Researcher: The target is the bacterial hydrogenase maturation factor HypA.
Target sequence: MHEFSIADAIVRATQEVVQTNGGGKVNQIHLRIGELRQVVPDALLFAFDILKQDTPLSEASLQWETVPAQVRCKVCGNEYRPKDVFWECPSCGAMGAEVVAGEELEIVAITLMEGSDGD
Starting design, the first template: QPLPEEYEAEDPEAFIAYTRRAVEAVRRGAPPPRARNRGRTHPYRPMLVRKDADGNIVLFFRLRL

The predicted pose of the binder on its target:
């Protein structure tokens, strides 16, 4: 399932971050997820809740912002929000565009609990 | 893909030492030390370390998954 692969990547990357910061427990993970990733929110949260068990993330919450899709026409350079899968340019009618935004899958912040290093 | 392989080939101890010092400084209410960089950005090195209103440490990244 697509969301399980994403949740697995989040958990693995966050565990590496915790390890590089001397250990500790995670409070929150904040992401940017592009609209073109077509993530189902409840499926991602369900997968994360399963995969975080028995890790430093066991009490962590997952939050994200959705980055709107934006494309650029390869013929005229017009940037627009795609309305469907065909990506017909509203300015010149050409088919064919490159993605400018909407494919993001990034961790932008991790919050560690105070005293997580044993204090 | 969680980690670039070059992370393991470079100076990971210097990266860990900086990150630990920055987190410790922010926990004490001091500003984080200036990063000593050789022109490289490590994916697990935070761009910024802050303390939030609840006293938790916030690590800011641009970590592509």
């Amino acid at each position: 399932m697509h969301e399980f692969s994403i949740a697995d990547a989040i958990v693995r990357a966050t565990q590496e971050v915790v390890q590089t910061n001397g250990g500790g427990k995670v409070n929150q993970i904040h992401l940017r997820i592009g609209e073109l990733r077509q993530v189902v929110p409840d499926a991602l949260l369900f997968a994360f809740d399963i995969l975080k068990q028995d890790t430093p993330l066991s009490e962590a919450s997952l939050q994200w912002e959705t980055v709107p899709a934006q494309v650029r026409c390869k013929v005229c350079g017009n940037e627009y929000r795609p309305k469907d899968v065909f990506w017909e340019c509203p300015s010149c009618g050409a088919m064919g565009a490159e993605v400018v935004a909407g494919e993001e899958l990034e961790i932008v912040a991790i919050t560690l609990m105070e005293g997580s290093d044993g204090d | 893909q969680p980690l670039p392989e070059e992370y393991e080939a470079e100076d990971p101890e210097a990266f860990i030492a900086y990150t630990r010092r920055a987190v410790e400084a922010v926990r004490r209410g001091a500003p984080p030390p200036r990063a000593r960089n050789r022109g490289r950005t490590h994916p697990y090195r935070p761009m910024l370390v802050r303390k939030d209103a609840d006293g938790n440490i916030v690590l800011f990244f641009r970590l592509r998954l």
Structures and outcomes here are all computed: a structure prediction model's score for the interface, not a laboratory assay, decides how each change is labelled. The first design makes two changes to the starting binder, Tyr7His in strand 1 and Phe61Ile in the loop near the C-terminal end. How does it fare?

Modeller: The calculation is indifferent, and the template stays as it is. Neither the template nor the variant is placed on the target with any confidence, so there are no trustworthy contacts to compare. Both changes replace an aromatic side chain with a smaller one, but nothing can be concluded about either position.

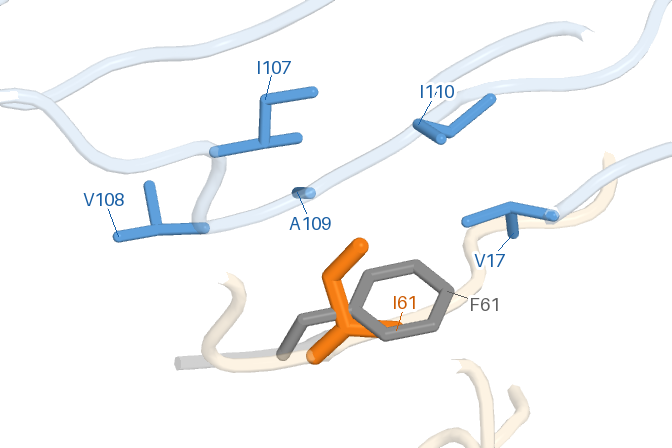
Phe61Ile, with the old side chain in gray, the new one in orange and the target's Val17, Ile107, Val108, Ala109 and Ile110 in blue. Only one of the repeated predictions is pictured each time, with dashes for its possible hydrogen bonds; some don't hold up in repeat predictions, and the text doesn't count them.

Researcher: The same template, now with Asp52Glu in strand 3. What does that do?

Modeller: No real difference is predicted, so the template is kept. The binder still has no reliable placement, before or after. This is a mild swap in any case: both side chains are acidic, and glutamate is only slightly longer.

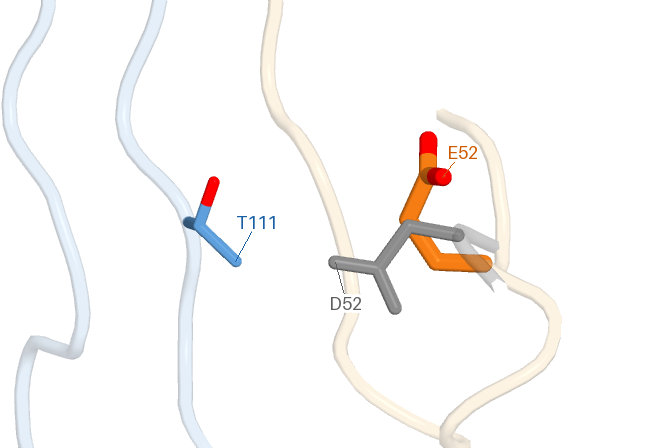
Asp52Glu, shown with the target's Thr111.

Researcher: What about Phe61Ile by itself, with Tyr7 left alone?

Modeller: Again it comes out level, and the template does not move. Ile61 is nonpolar like Phe61 but lacks the aromatic ring. Without a dependable pose, the result can't say whether that ring matters to the target.

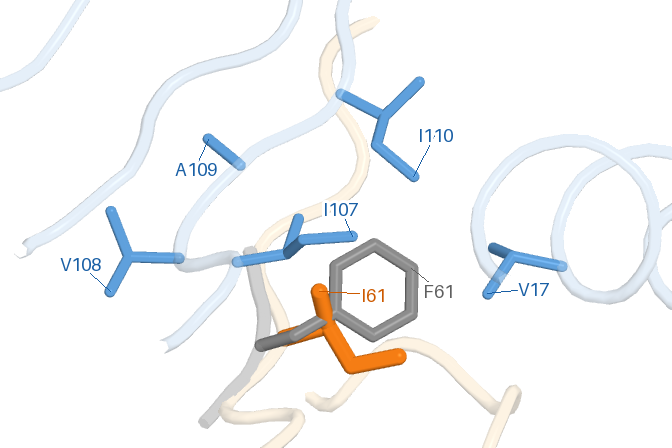
Phe61Ile as a single change, with the target's Val17, Ile107, Val108, Ala109 and Ile110.

Researcher: Leu63Ile, in the same C-terminal loop?

Modeller: Neutral once more, with the template unchanged. Leucine and isoleucine are equally greasy and differ only in where they branch. The position of the binder is still too uncertain to show what residue 63 meets.

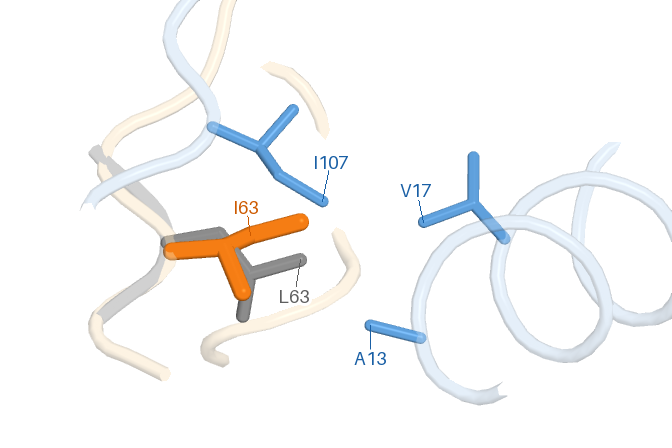
Leu63Ile, with the target's Ala13, Val17 and Ile107.

Researcher: Now Arg27Met, in helix 1 of the starting design.

Modeller: This change is favored by the calculation, a plain predicted gain, and the design becomes the new template. Met27 now has a trusted position, resting against the target's His30, Trp64 and Glu65, while its backbone hydrogen-bonds to the target's Arg32. Arg27 had no dependable contacts to compare. One likely reason is that methionine offers a flexible, uncharged surface to Trp64 and doesn't bring a second positive charge close to Arg32.

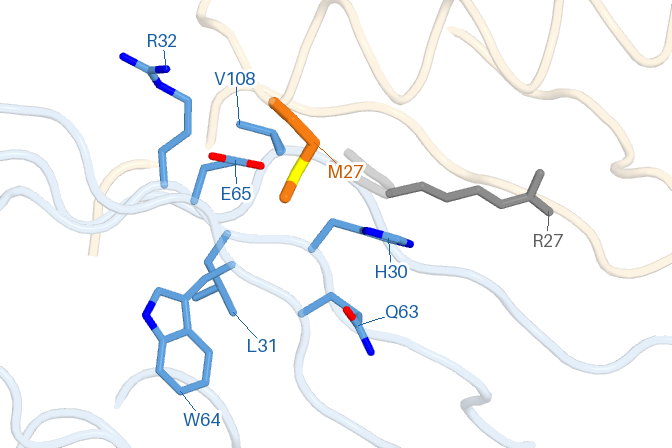
Arg27Met, with the old binder laid onto the new pose and the target's His30, Leu31, Arg32, Gln63, Trp64, Glu65 and Val108.

Researcher: With Met27 in the template, what happens on Leu65Met, at the very last residue?

Modeller: It is strongly disfavored, so Leu65 stays. In the template, Leu65 nestles among the target's Ala9, Ile10, Leu105 and Ile107, and its backbone pairs with that of Leu105. With Met65, the confident placement is gone. Since methionine is also nonpolar, greasiness alone isn't enough here; leucine's compact, branched shape may fill the site better.

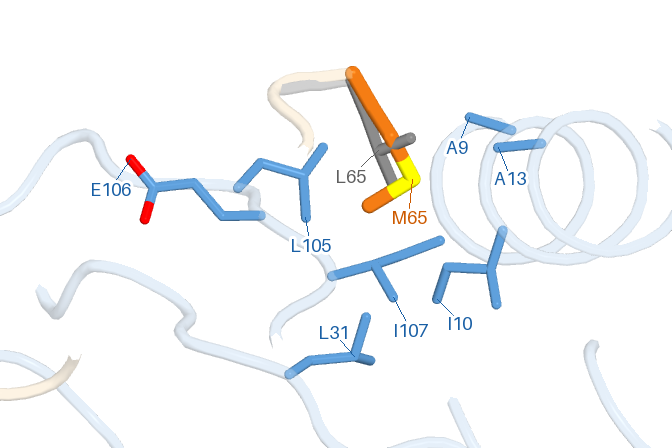
Leu65Met, with the target's Ala9, Ile10, Ala13, Leu31, Leu105, Glu106 and Ile107.

Researcher: Val58Ala in strand 4 together with Arg62Leu in the loop after it?

Modeller: A large predicted loss; neither change is kept. Val58 had only light contact with the target's Ala109, Ile110 and Thr111, and Arg62 a slight touch on Ile107. The variant has no confident pose. One change trims a nonpolar side chain and the other removes a positive charge, and with both made at once the blame can't be divided.

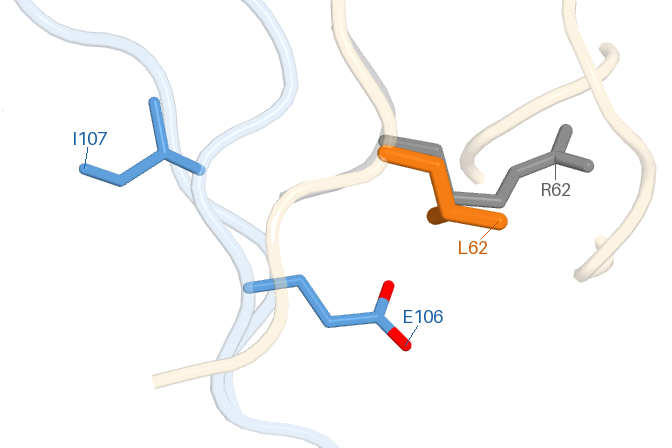
Arg62Leu, with the target's Glu106 and Ile107.

Researcher: Phe60Pro, also in strand 4?

Modeller: The calculation disfavors it heavily, and the template keeps Phe60. That side chain lies against the target's Ala109, a contact that disappears along with the trusted pose. Proline takes away the aromatic ring and also fits poorly into a strand, so either effect could be responsible.

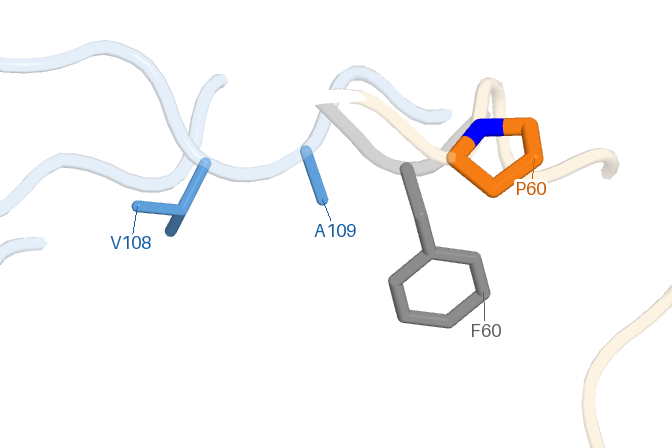
Phe60Pro, with the target's Val108 and Ala109.

Researcher: Pro12Ala, near the start of helix 1?

Modeller: Disfavored, though not among the heaviest losses, and Pro12 remains. Neither Pro12 nor Ala12 settles against the target. The variant even gains a contact elsewhere, between the binder's Tyr44 and the target's Ala13. The contacts therefore don't explain the loss.

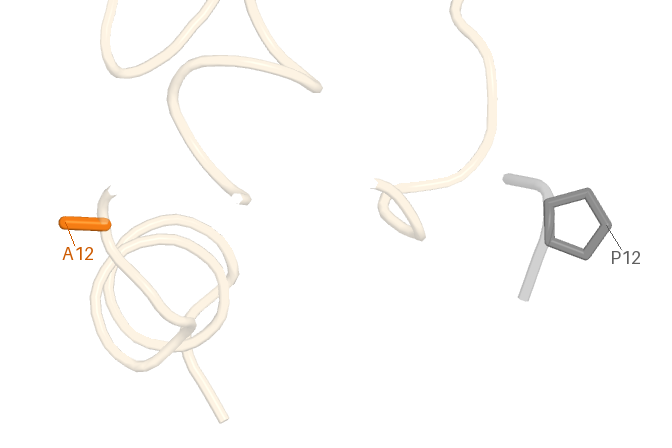
Pro12Ala, with the old binder laid onto the new pose; no target residue is close enough to be drawn.

Researcher: Leu59Ser, back in strand 4?

Modeller: This is a large predicted loss, and the template stands. Leu59 covers the target's Asn21 and Leu112, and its backbone pairs with Ile110. Ser59 leaves no confident placement. Serine is small and polar, so it probably can't replace the nonpolar surface that leucine gives to Leu112.

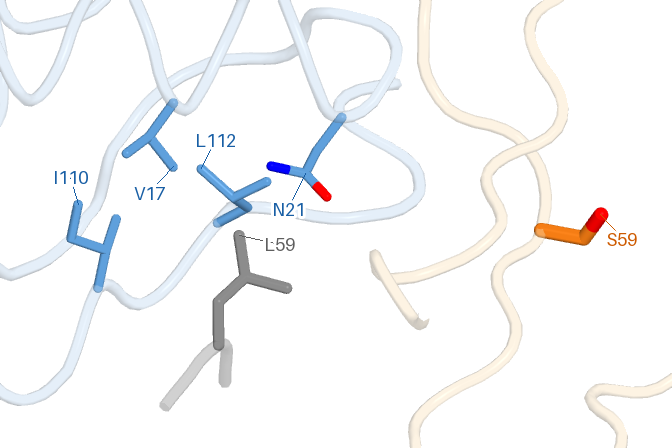
Leu59Ser, with the variant laid onto the template's pose and the target's Val17, Asn21, Ile110 and Leu112.

Researcher: Met27Ala combined with Phe61Leu?

Modeller: The pair is disfavored, a plain loss, and both original residues stay. Ala27 loses the contacts with the target's His30, Trp64 and Glu65 and the backbone bond to Arg32. Leu61 does better: it still touches Val17 and Ile110, keeps its backbone pairing with Val108, and reaches Ile107, though its side chain no longer lies on Val108. Elsewhere, the binder's Val26, Arg28 and Tyr44 lose their contacts with Val108, Arg32 and Thr20. Alanine's short side chain may be part of the cause, but the two changes aren't separated.

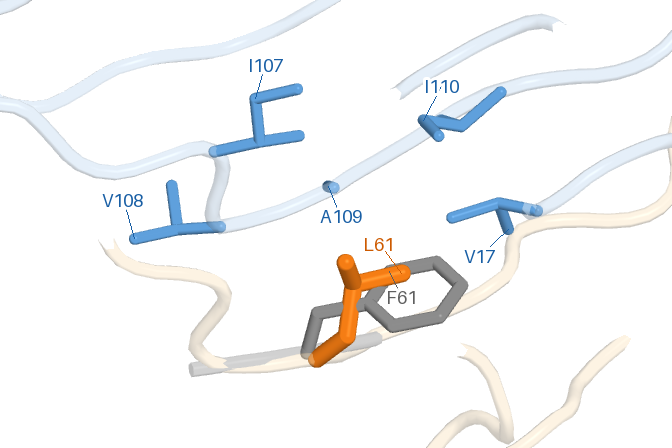
Phe61Leu, with the target's Val17, Ile107, Val108, Ala109 and Ile110.

Researcher: Ile57Leu, at the strand 4 position facing Leu112?

Modeller: Strongly disfavored, so Ile57 is retained. Its recorded link to the target is a backbone pairing with Leu112, which leucine could in principle also make. Yet the variant has no trusted pose. Isoleucine generally suits strands better than leucine does, which may contribute, but the contacts alone don't settle it.

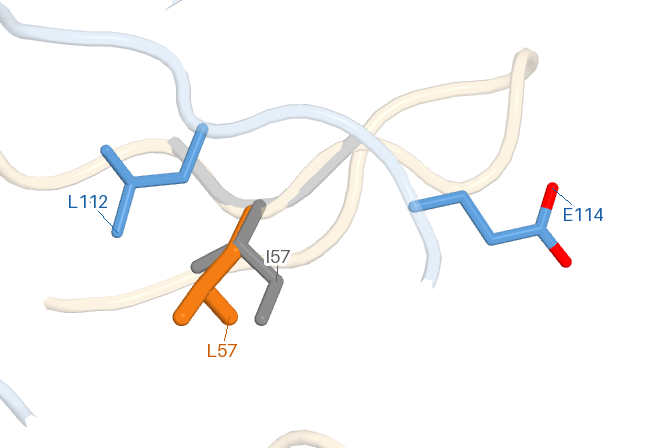
Ile57Leu, with the target's Leu112 and Glu114.

Researcher: Asn56Val, one residue earlier?

Modeller: Another large predicted loss, and Asn56 stays. It sits against the target's Thr111, and with valine the confident placement vanishes. Valine is normally comfortable in a strand, so the trouble may lie in losing asparagine's polar group beside a threonine.

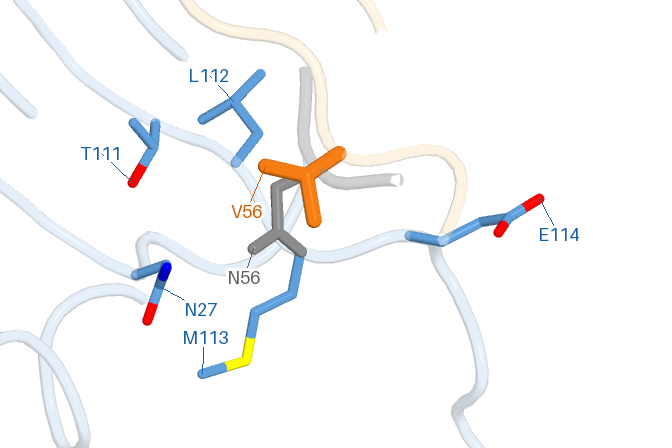
Asn56Val, with the target's Asn27, Thr111, Leu112, Met113 and Glu114.

Researcher: Leu63Phe with Arg64Met, in the C-terminal loop?

Modeller: The calculation turns sharply against this pair, and neither enters the template. Leu63 touches the target's Ile107 and pairs with it through the backbone, while Arg64 forms a salt bridge with Glu106. The variant keeps no reliable pose. Phenylalanine is bulkier, and methionine can't answer Glu106's negative charge; either could hurt, and the result doesn't say which does.

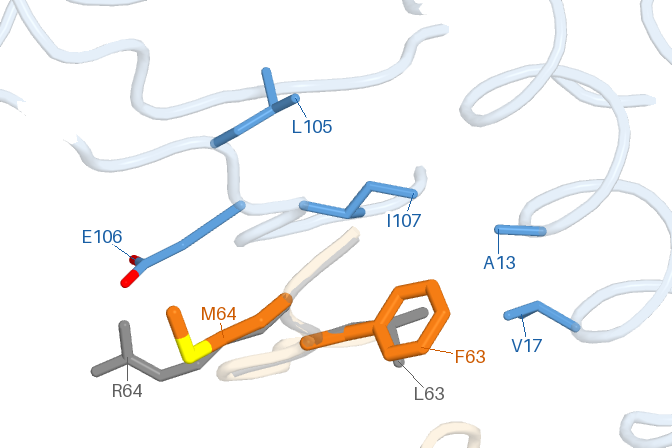
Leu63Phe and Arg64Met, with the target's Ala13, Val17, Leu105, Glu106 and Ile107.

Researcher: Met27Gln, as a single change?

Modeller: Heavily disfavored, and Met27 is kept. The contacts with His30, Trp64 and Glu65, and the backbone bond to Arg32, can no longer be relied on. Glutamine is similar in length to methionine but polar, which suggests that the nonpolar character of Met27 matters in this pose, not just its reach.

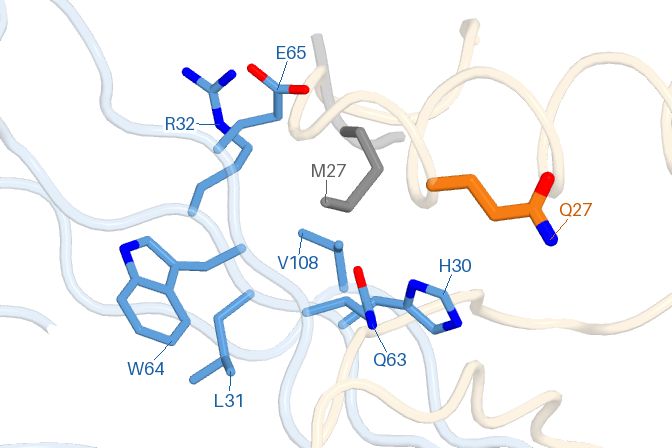
Met27Gln, with the variant laid onto the template's pose and the target's His30, Leu31, Arg32, Gln63, Trp64, Glu65 and Val108.

Researcher: Arg28Asn in helix 1, joined with Arg64Glu?

Modeller: A large loss is predicted; the template is unchanged. Arg28 hydrogen-bonds to the target's Arg32 through its backbone, and Arg64 bridges to Glu106. No confident pose survives. Glu64 would set a negative charge near another negative charge, a plausible source of trouble, but Arg28Asn came with it and can't be cleared.

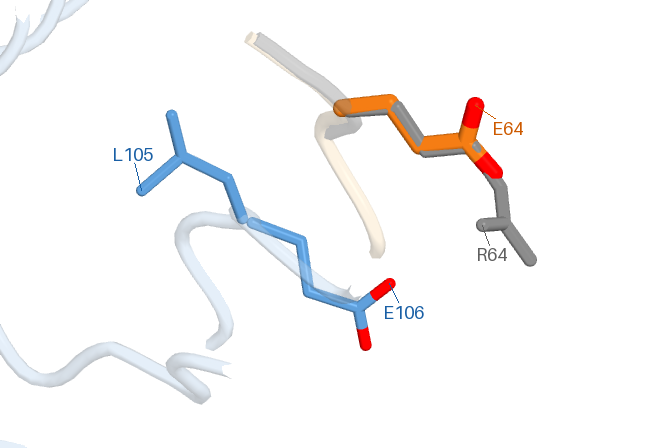
Arg64Glu, with the target's Leu105 and Glu106.

Researcher: Arg28Asp and Leu59Ile together?

Modeller: Strongly disfavored, and both are dropped. At stake are the backbone bond from Arg28 to the target's Arg32, and Leu59's contacts with Asn21 and Leu112 plus its pairing with Ile110. The variant gives no dependable view of any of them. Asp28 reverses a charge, whereas Ile59 only moves a branch point, but the pair doesn't show which matters more.

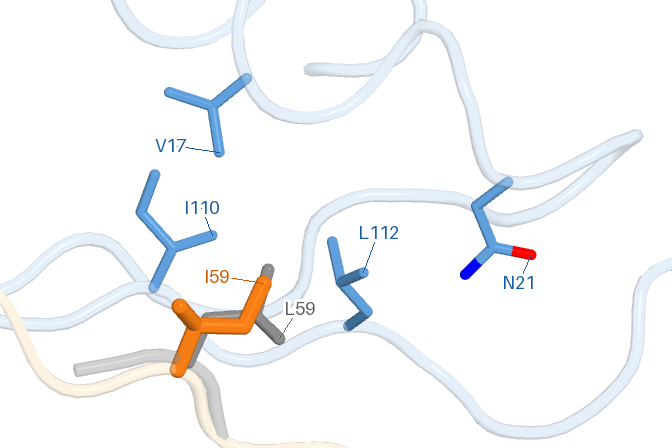
Leu59Ile, with the target's Val17, Asn21, Ile110 and Leu112.

Researcher: Arg28Trp, on its own?

Modeller: Disfavored, a plain predicted loss, so Arg28 stays. Trp28 has no lasting contact with the target, and its neighbors suffer too: Val26 leaves Val108, while Met27 loses both His30 and its backbone bond to Arg32. Tryptophan's bulk may push this stretch of helix away from the target.

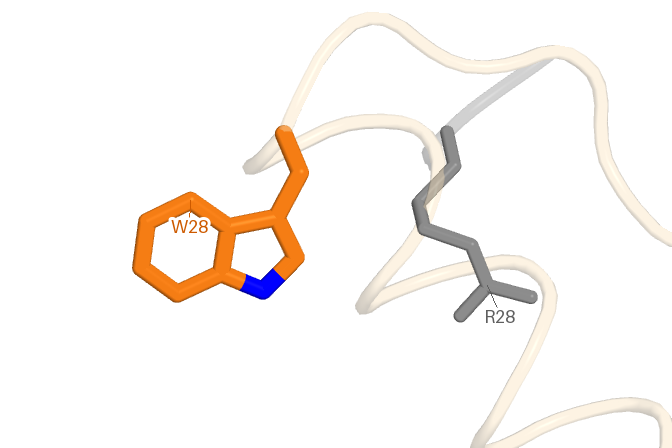
Arg28Trp, with the old binder laid onto the new pose; no target residue is close enough to be drawn.

Researcher: Pro33Lys in strand 2 with Pro46Glu in strand 3?

Modeller: The pair is strongly favored, a large predicted gain, and both changes join the template. Neither new side chain touches the target: Lys33 has no steady contact, just like Pro33, and Glu46 gives up Pro46's faint brush with Asn21. The benefit appears in helix 1, where Thr19 now hydrogen-bonds to the target's Asn21, and Arg20 and Val23 lie against it. In exchange, Val26 leaves Val108, and Met27 loses His30 and its backbone bond to Arg32. The helix seems to have settled differently, but the contacts don't reveal why, or which change is responsible.

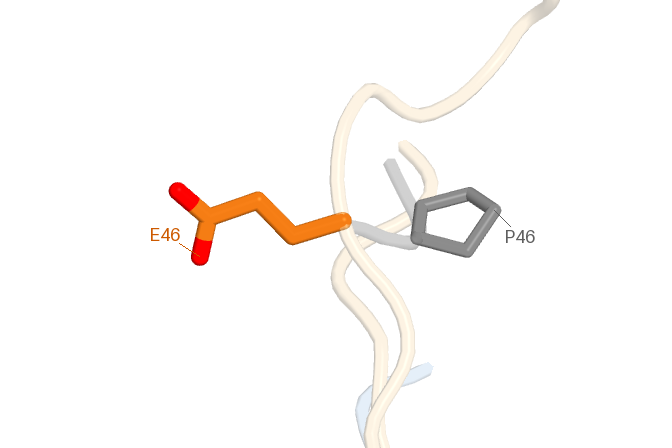
Pro46Glu, with the old binder laid onto the new pose; no target residue is close enough to be drawn.

Researcher: Which design stands at the end?

Modeller: The one carrying Arg27Met, Pro33Lys and Pro46Glu, a large predicted gain over the start with a confident modelled interface.
Final design: QPLPEEYEAEDPEAFIAYTRRAVEAVMRGAPPKRARNRGRTHPYREMLVRKDADGNIVLFFRLRL

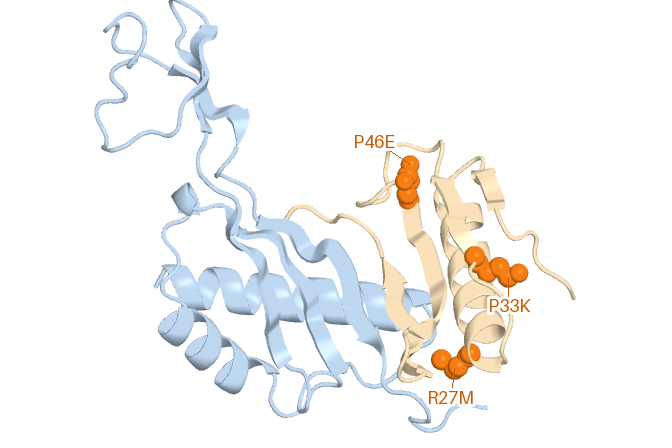
The whole final complex, with the target in pale blue, the binder in pale orange and the side chains that differ from the start as orange spheres.

Researcher: What does this target want from a binder?

Modeller: Above all, the predictions favor a strand and tail that run alongside the target's strand from Leu105 to Leu112. In the final model, the binder's Ile57, Leu59, Phe61, Leu63 and Leu65 pair through their backbones with Leu112, Ile110, Val108, Ile107 and Leu105. Nonpolar side chains suit these positions, and shape seems to count: Ile57Leu and Leu65Met each lose heavily alone. Leu59Ser also fails, so a small polar residue is best avoided there. At 61, leucine keeps most of the contacts, but its own effect is unresolved.

Between them, Phe60 lies on Ala109, where proline is a poor choice, and Asn56 meets Thr111, where valine is. Near Glu106, a positive charge looks sensible. Arg64 bridges to it in the earlier template and Arg62 in the final model, despite Arg62 lying close to the target's Arg32. Losing either arginine went with a large loss, though always alongside another change.

On helix 1, Thr19, Arg20 and Val23 gather around Asn21, offering a hydrogen bond and close contact. Met27 is a clear improvement over arginine, and glutamine fails there, yet methionine's early contacts with His30 and Arg32 are not needed in the final pose. Tryptophan at 28 is best avoided.

Finally, residues away from the interface can matter: Pro12Ala costs something without touching the target, and Pro33Lys with Pro46Glu helps greatly without direct contact. Whether any of these designs really binds remains unknown.